The target is a secretion system C-terminal sorting domain-containing protein from Winogradskyella psychrotolerans, and the sequence used here may be just one domain of it.

Target sequence: MNIYPNPVSDNLFISKPNSEVLDVVLYDIYGNSVLQQKTIGESVDVSILTEGIYFIEISSENGRRIQKIIKA

The binder is an antibody Fv with a heavy chain (HC) and a light chain (LC). Residues are numbered sequentially along each chain, not by an antibody scheme.

Starting design: VH: EVQLVESGGGLVQPGGSLRLSCAASEFNVSNYRMSWVRQAPGKGLEWVSVIISPGIYSYADSVKGRFTISRDSSKNTLYLQMNSLRAEDTAVYYCARLPDKEGRPYWGQGTLVTVSS VL: DIQMTQPPSPLFASVGDRVTITCRASQSLYGLLAWYQQKPGKAPKLLIYKASNLASGVPSRFSGSGSETEFTLTISSLQPDDFATYYCQQYPDLSSTFGQGTKVEIK

This is the structural model for those sequences.
Amino acid sequence: MNIYPNPVSDNLFISKPNSEVLDVVLYDIYGNSVLQQKTIGESVDVSILTEGIYFIEISSENGRRIQKIIKA
Amino acid sequence: EVQLVESGGGLVQPGGSLRLSCAASEFNVSNYRMSWVRQAPGKGLEWVSVIISPGIYSYADSVKGRFTISRDSSKNTLYLQMNSLRAEDTAVYYCARLPDKEGRPYWGQGTLVTVSS
Amino acid sequence: DIQMTQPPSPLFASVGDRVTITCRASQSLYGLLAWYQQKPGKAPKLLIYKASNLASGVPSRFSGSGSETEFTLTISSLQPDDFATYYCQQYPDLSSTFGQGTKVEIK
Repeated sequence: MNIYPNPVSDNLFISKPNSEVLDVVLYDIYGNSVLQQKTIGESVDVSILTEGIYFIEISSENGRRIQKIIKA
Repeated sequence: EVQLVESGGGLVQPGGSLRLSCAASEFNVSNYRMSWVRQAPGKGLEWVSVIISPGIYSYADSVKGRFTISRDSSKNTLYLQMNSLRAEDTAVYYCARLPDKEGRPYWGQGTLVTVSS
Repeated sequence: DIQMTQPPSPLFASVGDRVTITCRASQSLYGLLAWYQQKPGKAPKLLIYKASNLASGVPSRFSGSGSETEFTLTISSLQPDDFATYYCQQYPDLSSTFGQGTKVEIK
């Protein structure tokens, strides 16, 4: 599972080997949840977020991924 | 007022275990970036662990595989489970909330852990 | 991890001196740097957040500067209460590492 681009401006793409449902949460550096969504699509719209650093958590029945995201 | 109160420190033999607790008041530990920071006698501050959510946490290399950070939102308490303790883990352990966007940080007064034969 | 470097202690100074303490990061911090004061037996106290913002209740003689990798804490006129150890901390990463500390001692 790959998450790109990073830095990101508008859309964050999630590359995965299957079509499973993903729980996506972004946190700011202070620990506030700033975006939460379920998706079976390939992208998350982050255009409304302010520039800065975020931590994304992506989880499913098959695992969990965490990555630092730089919003441009 | 916001308070963080650590407990669970003490004397333990090498290879032993301790669980540190950090009870919080006036805010919910689940809504903030919470960390453990330690200070060995006569040494500087060392970041140990952080938790933002059940799925977002990290550890210093020196404690990975031995320490586990967790929280219990019903008790509003942050934990540090310390296993396989070594002499170099001897320190005062602080519970801390990272400065928020308004610059409001909070630190407990610390709890002493001594690992000695 | 981001490496944080402070010059070694101690820094000797007298009451009334202008004191400057530096902190260098191995990567850009995007201004997300805090300064703390610590006295023996006490928890650290926040002085500066986001590189240059003075924390509530901190005297105005303290100031901070820097935005990328080079940061300074300045005490414009050292007071007796300011003899302490000062730490910088980076927080753009989860691994929110500290500098080694700079102890300000009486000359």

The site on the target combines a loop (Ile29, Tyr30, Gly31 and Asn32) with strand residues, some largely hydrophobic (Tyr27, Ile53, Phe55, Ile66 and Ile70) and some charged (Glu57, Arg64 and Lys68). All structures and binding effects here come from evaluating computer models, and none is measured.

In the starting model, HC Arg33 hydrogen-bonds to the backbone of the target loop, HC Lys101 lies against target Tyr30, and CDR-H2 covers the area around target Tyr27. The LC contacts target Ile29, Ile53, Phe55 and Lys68. Each trial is made on, and compared with, the parent sequence, meaning the best design up to that point.

## Trial 1: HC 53 and 98

HC S53P/L98I leaves predicted binding about the same and is not kept. In CDR-H2, Ser53 packs against target Tyr27, whereas proline meets target Gly31 and leaves Tyr27 to the neighbouring HC Pro54. In CDR-H3, Leu98 only grazes target Ile29, while isoleucine rests on target Tyr30. LC Tyr30 gains contact with target Glu51 and Gly52, but LC Leu32 loses target Ile29. These gains and losses may simply cancel.

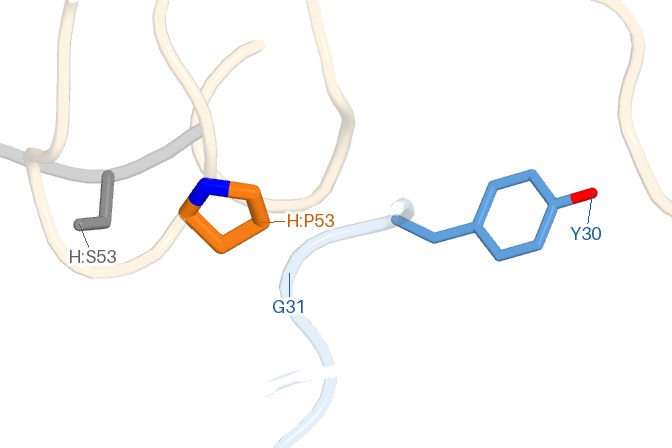
HC S53P near target Tyr30 and Gly31, with the old binder laid onto the new pose and the old side chain in gray, the new one in orange and target residues in blue. Here and below, any dashes link polar atoms that lie close in one sampled model; a bond that most other predictions lack is treated as absent in the text.

## Trial 2: HC 100

With HC D100Y, the design is a far poorer predicted binder, and the parent sequence stays. Asp100 in CDR-H3 makes only marginal contact with target Tyr30. The variant cannot be placed on the target with confidence, so its contacts are unknown. A large aromatic ring may be hard to accommodate here, or may disturb the shape of CDR-H3.

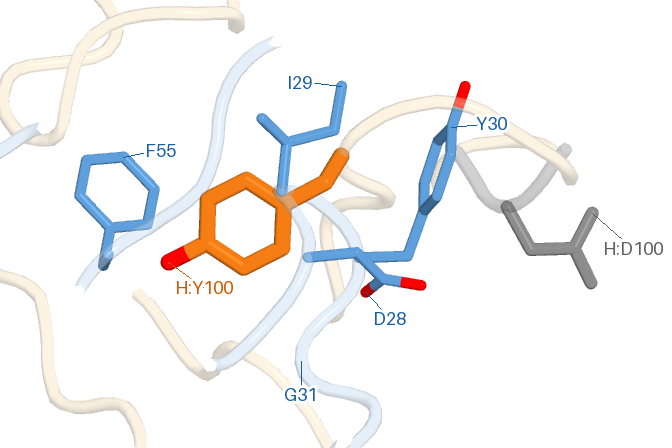
HC D100Y laid onto the earlier design's pose, with target Asp28, Ile29, Tyr30, Gly31 and Phe55.

## Trial 3: HC 53 and LC 92

The pair HC S53N and LC P92L is predicted to bind more weakly and is dropped. HC Ser53 sits against target Tyr27, and LC Pro92 in CDR-L3 brushes target Ile53, Phe55 and Lys68. The variant has no reliable bound model. Both substitutions add bulk and could crowd the interface, but neither can be singled out.

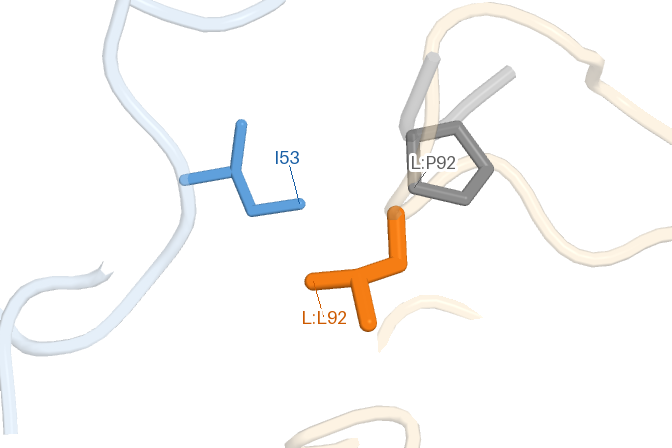
LC P92L beside target Ile53.

## Trial 4: HC 52

HC I52N is predicted to bind much more weakly, so isoleucine stays. This CDR-H2 residue packs against target Tyr27, Gly31 and Phe55, a surface well suited to a branched hydrocarbon. No trustworthy pose emerges with asparagine. Its amide is similar in size but polar, and probably pays a cost for leaving water without replacing the hydrophobic packing.

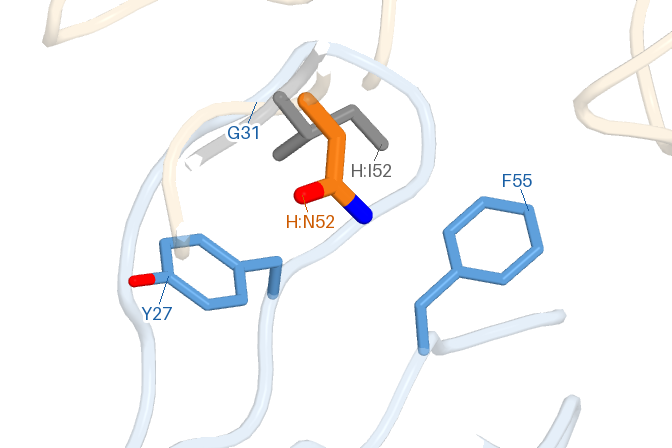
HC I52N laid onto the earlier design's pose, with target Tyr27, Gly31 and Phe55.

## Trial 5: HC 33

HC R33K gives a much poorer predicted binder and is not carried forward. Arg33 in CDR-H1 hydrogen-bonds to the backbone of target Ile29, and its own backbone bonds to that of target Tyr30. With lysine, the position of the Fv becomes uncertain. Since the positive charge is preserved, the likely loss is the reach and hydrogen-bonding geometry of arginine's flat guanidinium group.

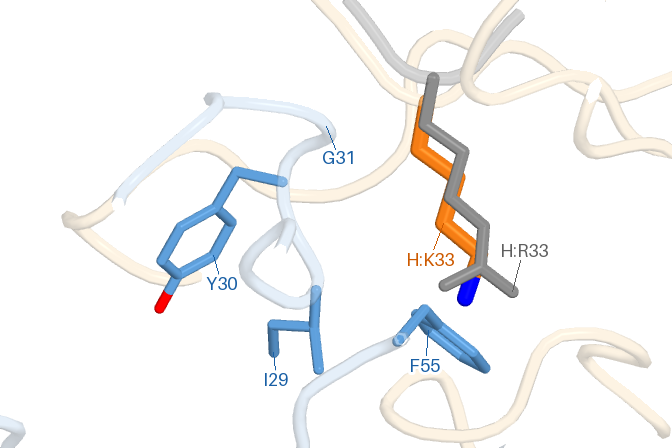
HC R33K with target Ile29, Tyr30, Gly31 and Phe55.

## Trial 6: HC 32

The HC Y32V variant is predicted to bind far more tightly and becomes the parent sequence. Tyr32 in CDR-H1 just touches target Tyr30, and valine lightly touches both Tyr30 and Gly31. Next door, HC Arg33 now also packs against target Tyr30. The smaller residue may let CDR-H1 settle against the target loop in this background, but such modest contact changes do not account for the size of the gain.

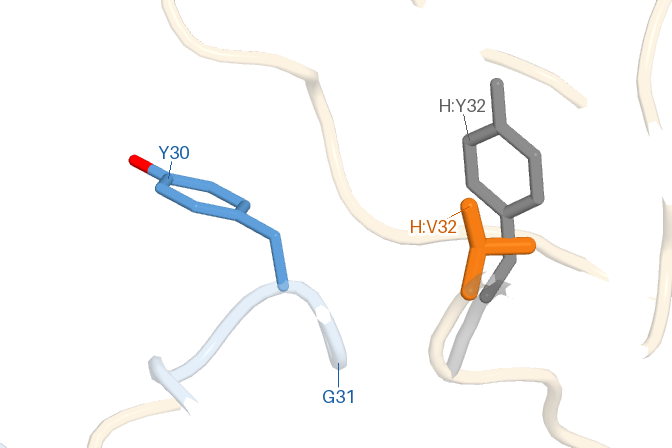
HC Y32V beside target Tyr30 and Gly31.

## Trial 7: HC 55 and LC 92

Combining HC G55Y with LC P92T yields a better predicted binder, and both substitutions are carried forward. In CDR-H2, Gly55 makes a backbone hydrogen bond to target Arg64. Tyrosine instead packs against target Glu57 and Arg64, while HC Ile56 gives up its contact with Glu57. An aromatic ring with a polar tip suits such long, charged side chains, because it can lie along them while their ends stay solvated.

LC Thr92 skims target Ile53, Phe55 and Lys68 as proline did. The contacts point toward the tyrosine, although this trial cannot separate the two substitutions.

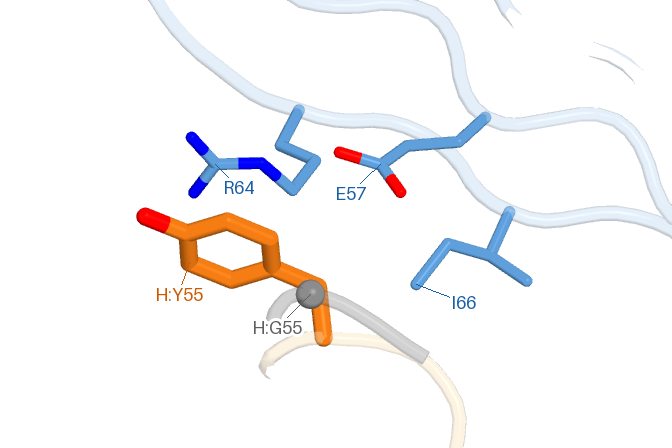
HC G55Y with target Glu57, Arg64 and Ile66.

## Trial 8: HC 102

Predicted binding is essentially unchanged by HC E102G, and the parent sequence is retained. Neither glutamate nor glycine at this CDR-H3 position makes a lasting contact with the target, which is consistent with the side chain and its charge mattering little.

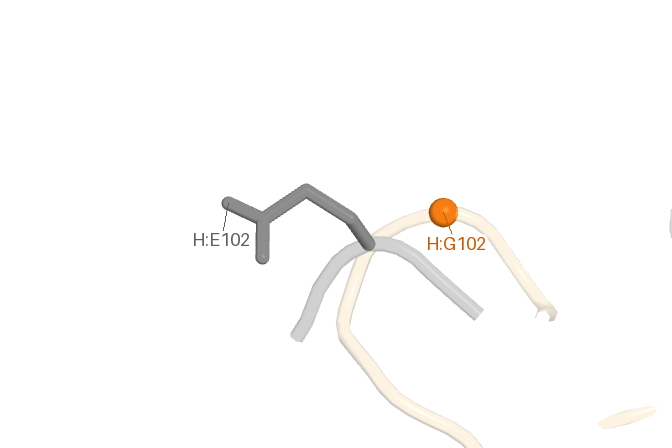
HC E102G, with no target residue close enough to be drawn.

## Trial 9: HC 56 and LC 93

HC I56L together with LC D93G is a poorer predicted binder, and neither is kept. Leucine preserves the packing of HC Ile56 on target Tyr27 and Ile66 and adds target Phe55. In CDR-L3, Asp93 forms a salt bridge with target Lys68, whereas glycine is left with faint contacts to target Phe55 and Lys68. Losing the charge pair is the more plausible cause, though leucine's different branching could contribute.

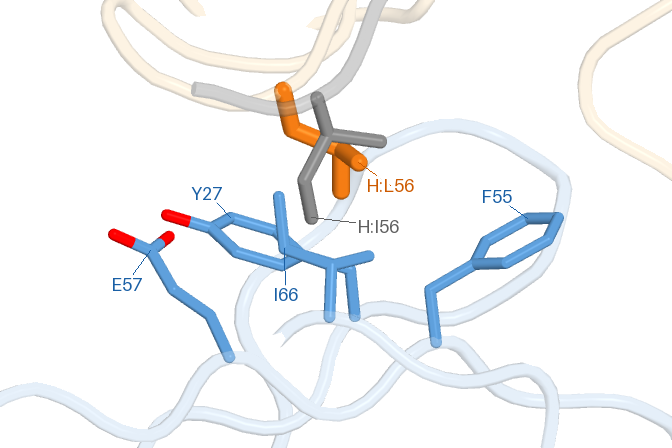
HC I56L with target Tyr27, Phe55, Glu57 and Ile66.

## Trial 10: HC 31

HC N31S makes no real difference to predicted binding and is set aside. Asparagine and serine both lie at the fringe of the interface, barely reaching target Gly31 and Asn32 from CDR-H1. Either small polar residue appears to suit this spot.

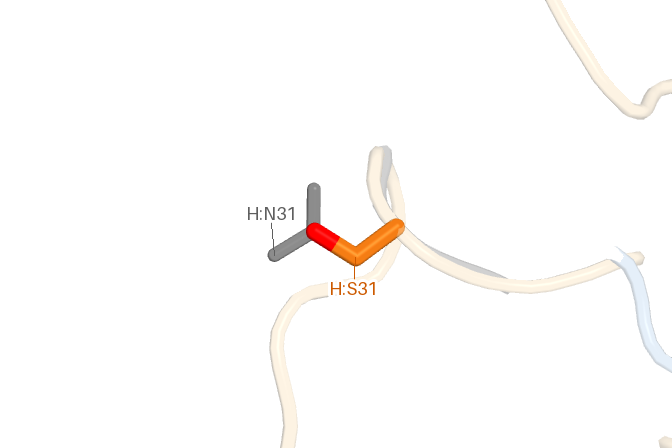
HC N31S, with no target residue near enough to be shown.

## Trial 11: HC 32

The reversion HC V32Y is predicted to bind about as tightly as the parent sequence, which keeps its valine. Both residues lightly touch target Tyr30, Gly31 and Asn32, although with tyrosine HC Ile52 loses its packing on target Gly31.

This does not mirror the large gain in trial 6. HC Tyr55 and LC Thr92 have arrived since then and may make position 32 less important, but the contacts do not settle the question.

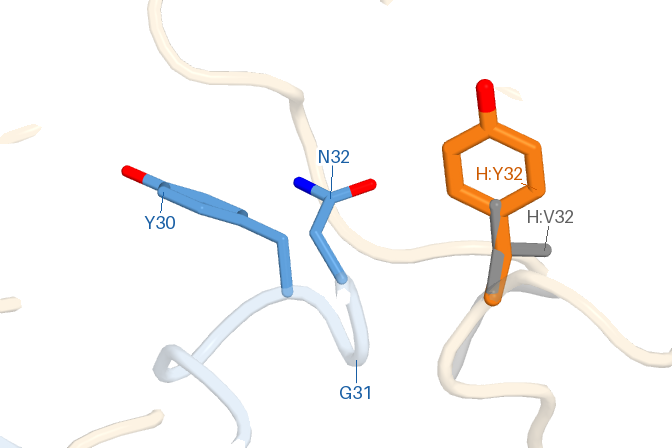
HC V32Y beside target Tyr30, Gly31 and Asn32.

## Trial 12: HC 100

With HC D100V, predicted binding holds level, and the substitution is not adopted. Valine grazes target Tyr30 as aspartate does, and HC Leu98 gains packing on the same ring. The negative charge therefore seems dispensable. This fits the idea that bulk was the difficulty with tyrosine in trial 2, though that trial had a different parent sequence.

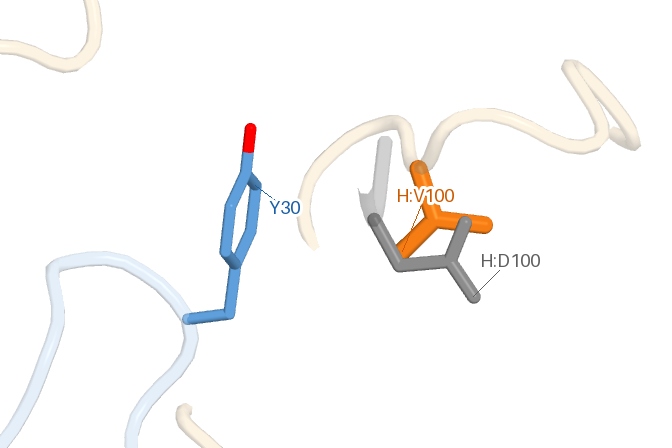
HC D100V beside target Tyr30.

## Trial 13: HC 57 and 101

HC Y57I/K101P is predicted to bind more tightly and becomes the parent sequence. Position 57 in CDR-H2 has no consistent target contact as either tyrosine or isoleucine. At position 101, proline packs on target Tyr30 just as lysine does. Proline rings often sit well against aromatic faces and can stiffen a loop, which may help CDR-H3. However, the contacts show no clear gain, and an indirect effect of Ile57 is also possible.

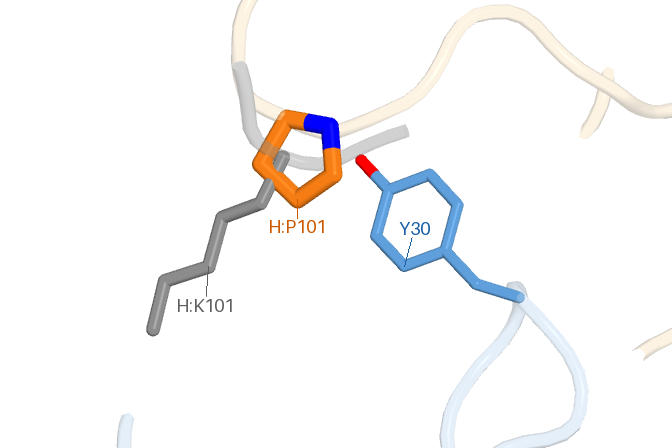
HC K101P against target Tyr30.

## Trial 14: HC 32 and 55

The double reversion HC V32Y/Y55G is predicted to bind more weakly, so the parent sequence stands. Position 32 keeps its light contacts with target Tyr30, Gly31 and Asn32. Removing the Tyr55 ring replaces packing on target Glu57 and Arg64 with glancing contacts to those residues and Ile66, while HC Ile56 regains Glu57.

V32Y alone had little effect in trial 11, so the loss of Tyr55 is the likelier cause. It remains possible that either Val32 or Tyr55 is enough, and that the penalty comes from losing both.

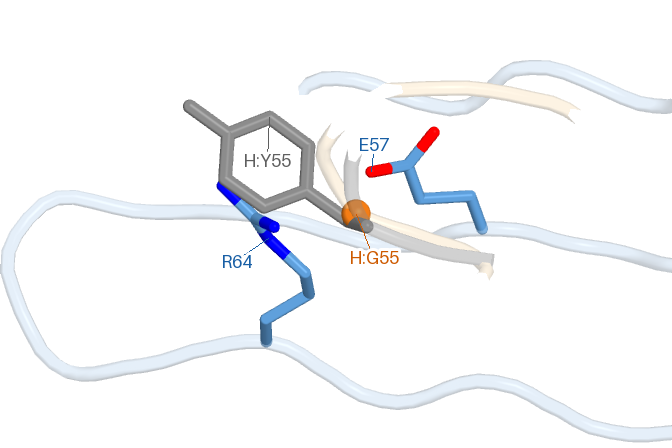
HC Y55G with target Glu57 and Arg64.

## Trial 15: HC 53 and 99

HC S53G/P99H is neither a better nor a poorer predicted binder, and is not taken up. In the parent sequence, Ser53 packs on target Tyr27 and hydrogen-bonds to target Glu57. Glycine loses that bond and scarcely reaches Tyr27. In CDR-H3, histidine packs against target Tyr30, which Pro99 only brushes, while LC Thr92 loses packing on target Ile53. The new ring contact may offset the losses, or all these effects may be small.

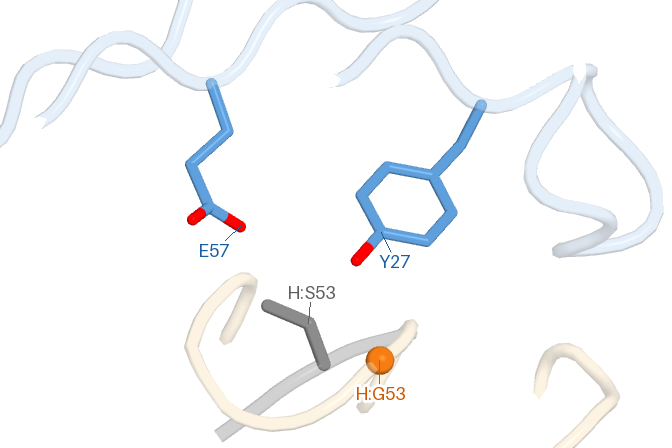
HC S53G with target Tyr27 and Glu57.

## The resulting design

The best design overall comes from trial 13 and carries HC Y32V/G55Y/Y57I/K101P and LC P92T. It is a far better predicted binder than the starting design, and its interface is modelled with confidence.

Final sequence: VH: EVQLVESGGGLVQPGGSLRLSCAASEFNVSNVRMSWVRQAPGKGLEWVSVIISPYIISYADSVKGRFTISRDSSKNTLYLQMNSLRAEDTAVYYCARLPDPEGRPYWGQGTLVTVSS VL: DIQMTQPPSPLFASVGDRVTITCRASQSLYGLLAWYQQKPGKAPKLLIYKASNLASGVPSRFSGSGSETEFTLTISSLQPDDFATYYCQQYTDLSSTFGQGTKVEIK

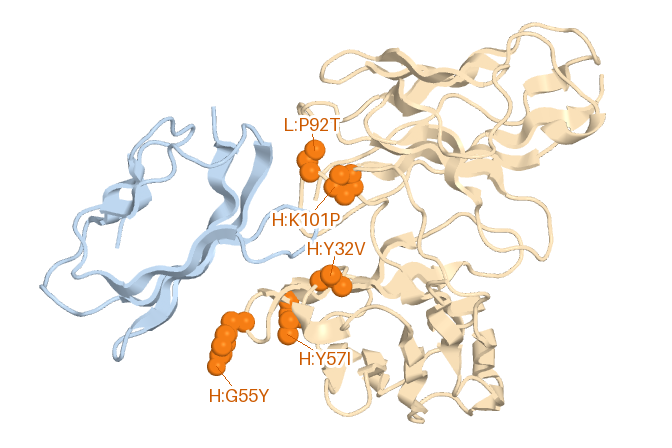
The whole final complex, with the target in pale blue, the binder in pale orange and side chains that differ from the start as orange spheres.

## What the target wants from a binder

At the target loop, the predictions favor arginine at HC 33, which bonds to the backbone of Ile29 and Tyr30, with HC Leu98 and Pro101 packing on the Tyr30 ring. Valine at HC 32 is favored in the starting background but matters less once other substitutions are present.

On the strands, the models favor hydrophobic cover. HC Ile52 spans target Tyr27, Gly31 and Phe55, and HC Ile56 meets target Tyr27 and Ile66. LC Tyr30, Leu32, Tyr91 and Leu94 together cover target Ile29, Ile53, Phe55 and Ile70, although these positions are not varied here.

The charged residues appear best matched by tyrosine at HC 55, lying along target Glu57 and Arg64, and aspartate at LC 93, pairing with target Lys68. Support for these two, as for HC Ile57, HC Pro101 and LC Thr92, comes from paired substitutions.

The predictions argue most strongly against lysine at HC 33, polar asparagine at HC 52 and bulky tyrosine at HC 100. They also disfavor HC Asn53 combined with LC Leu92, and HC Leu56 combined with LC Gly93. Serine at HC 31, valine at HC 100 and glycine at HC 102 are tolerated but bring no predicted gain.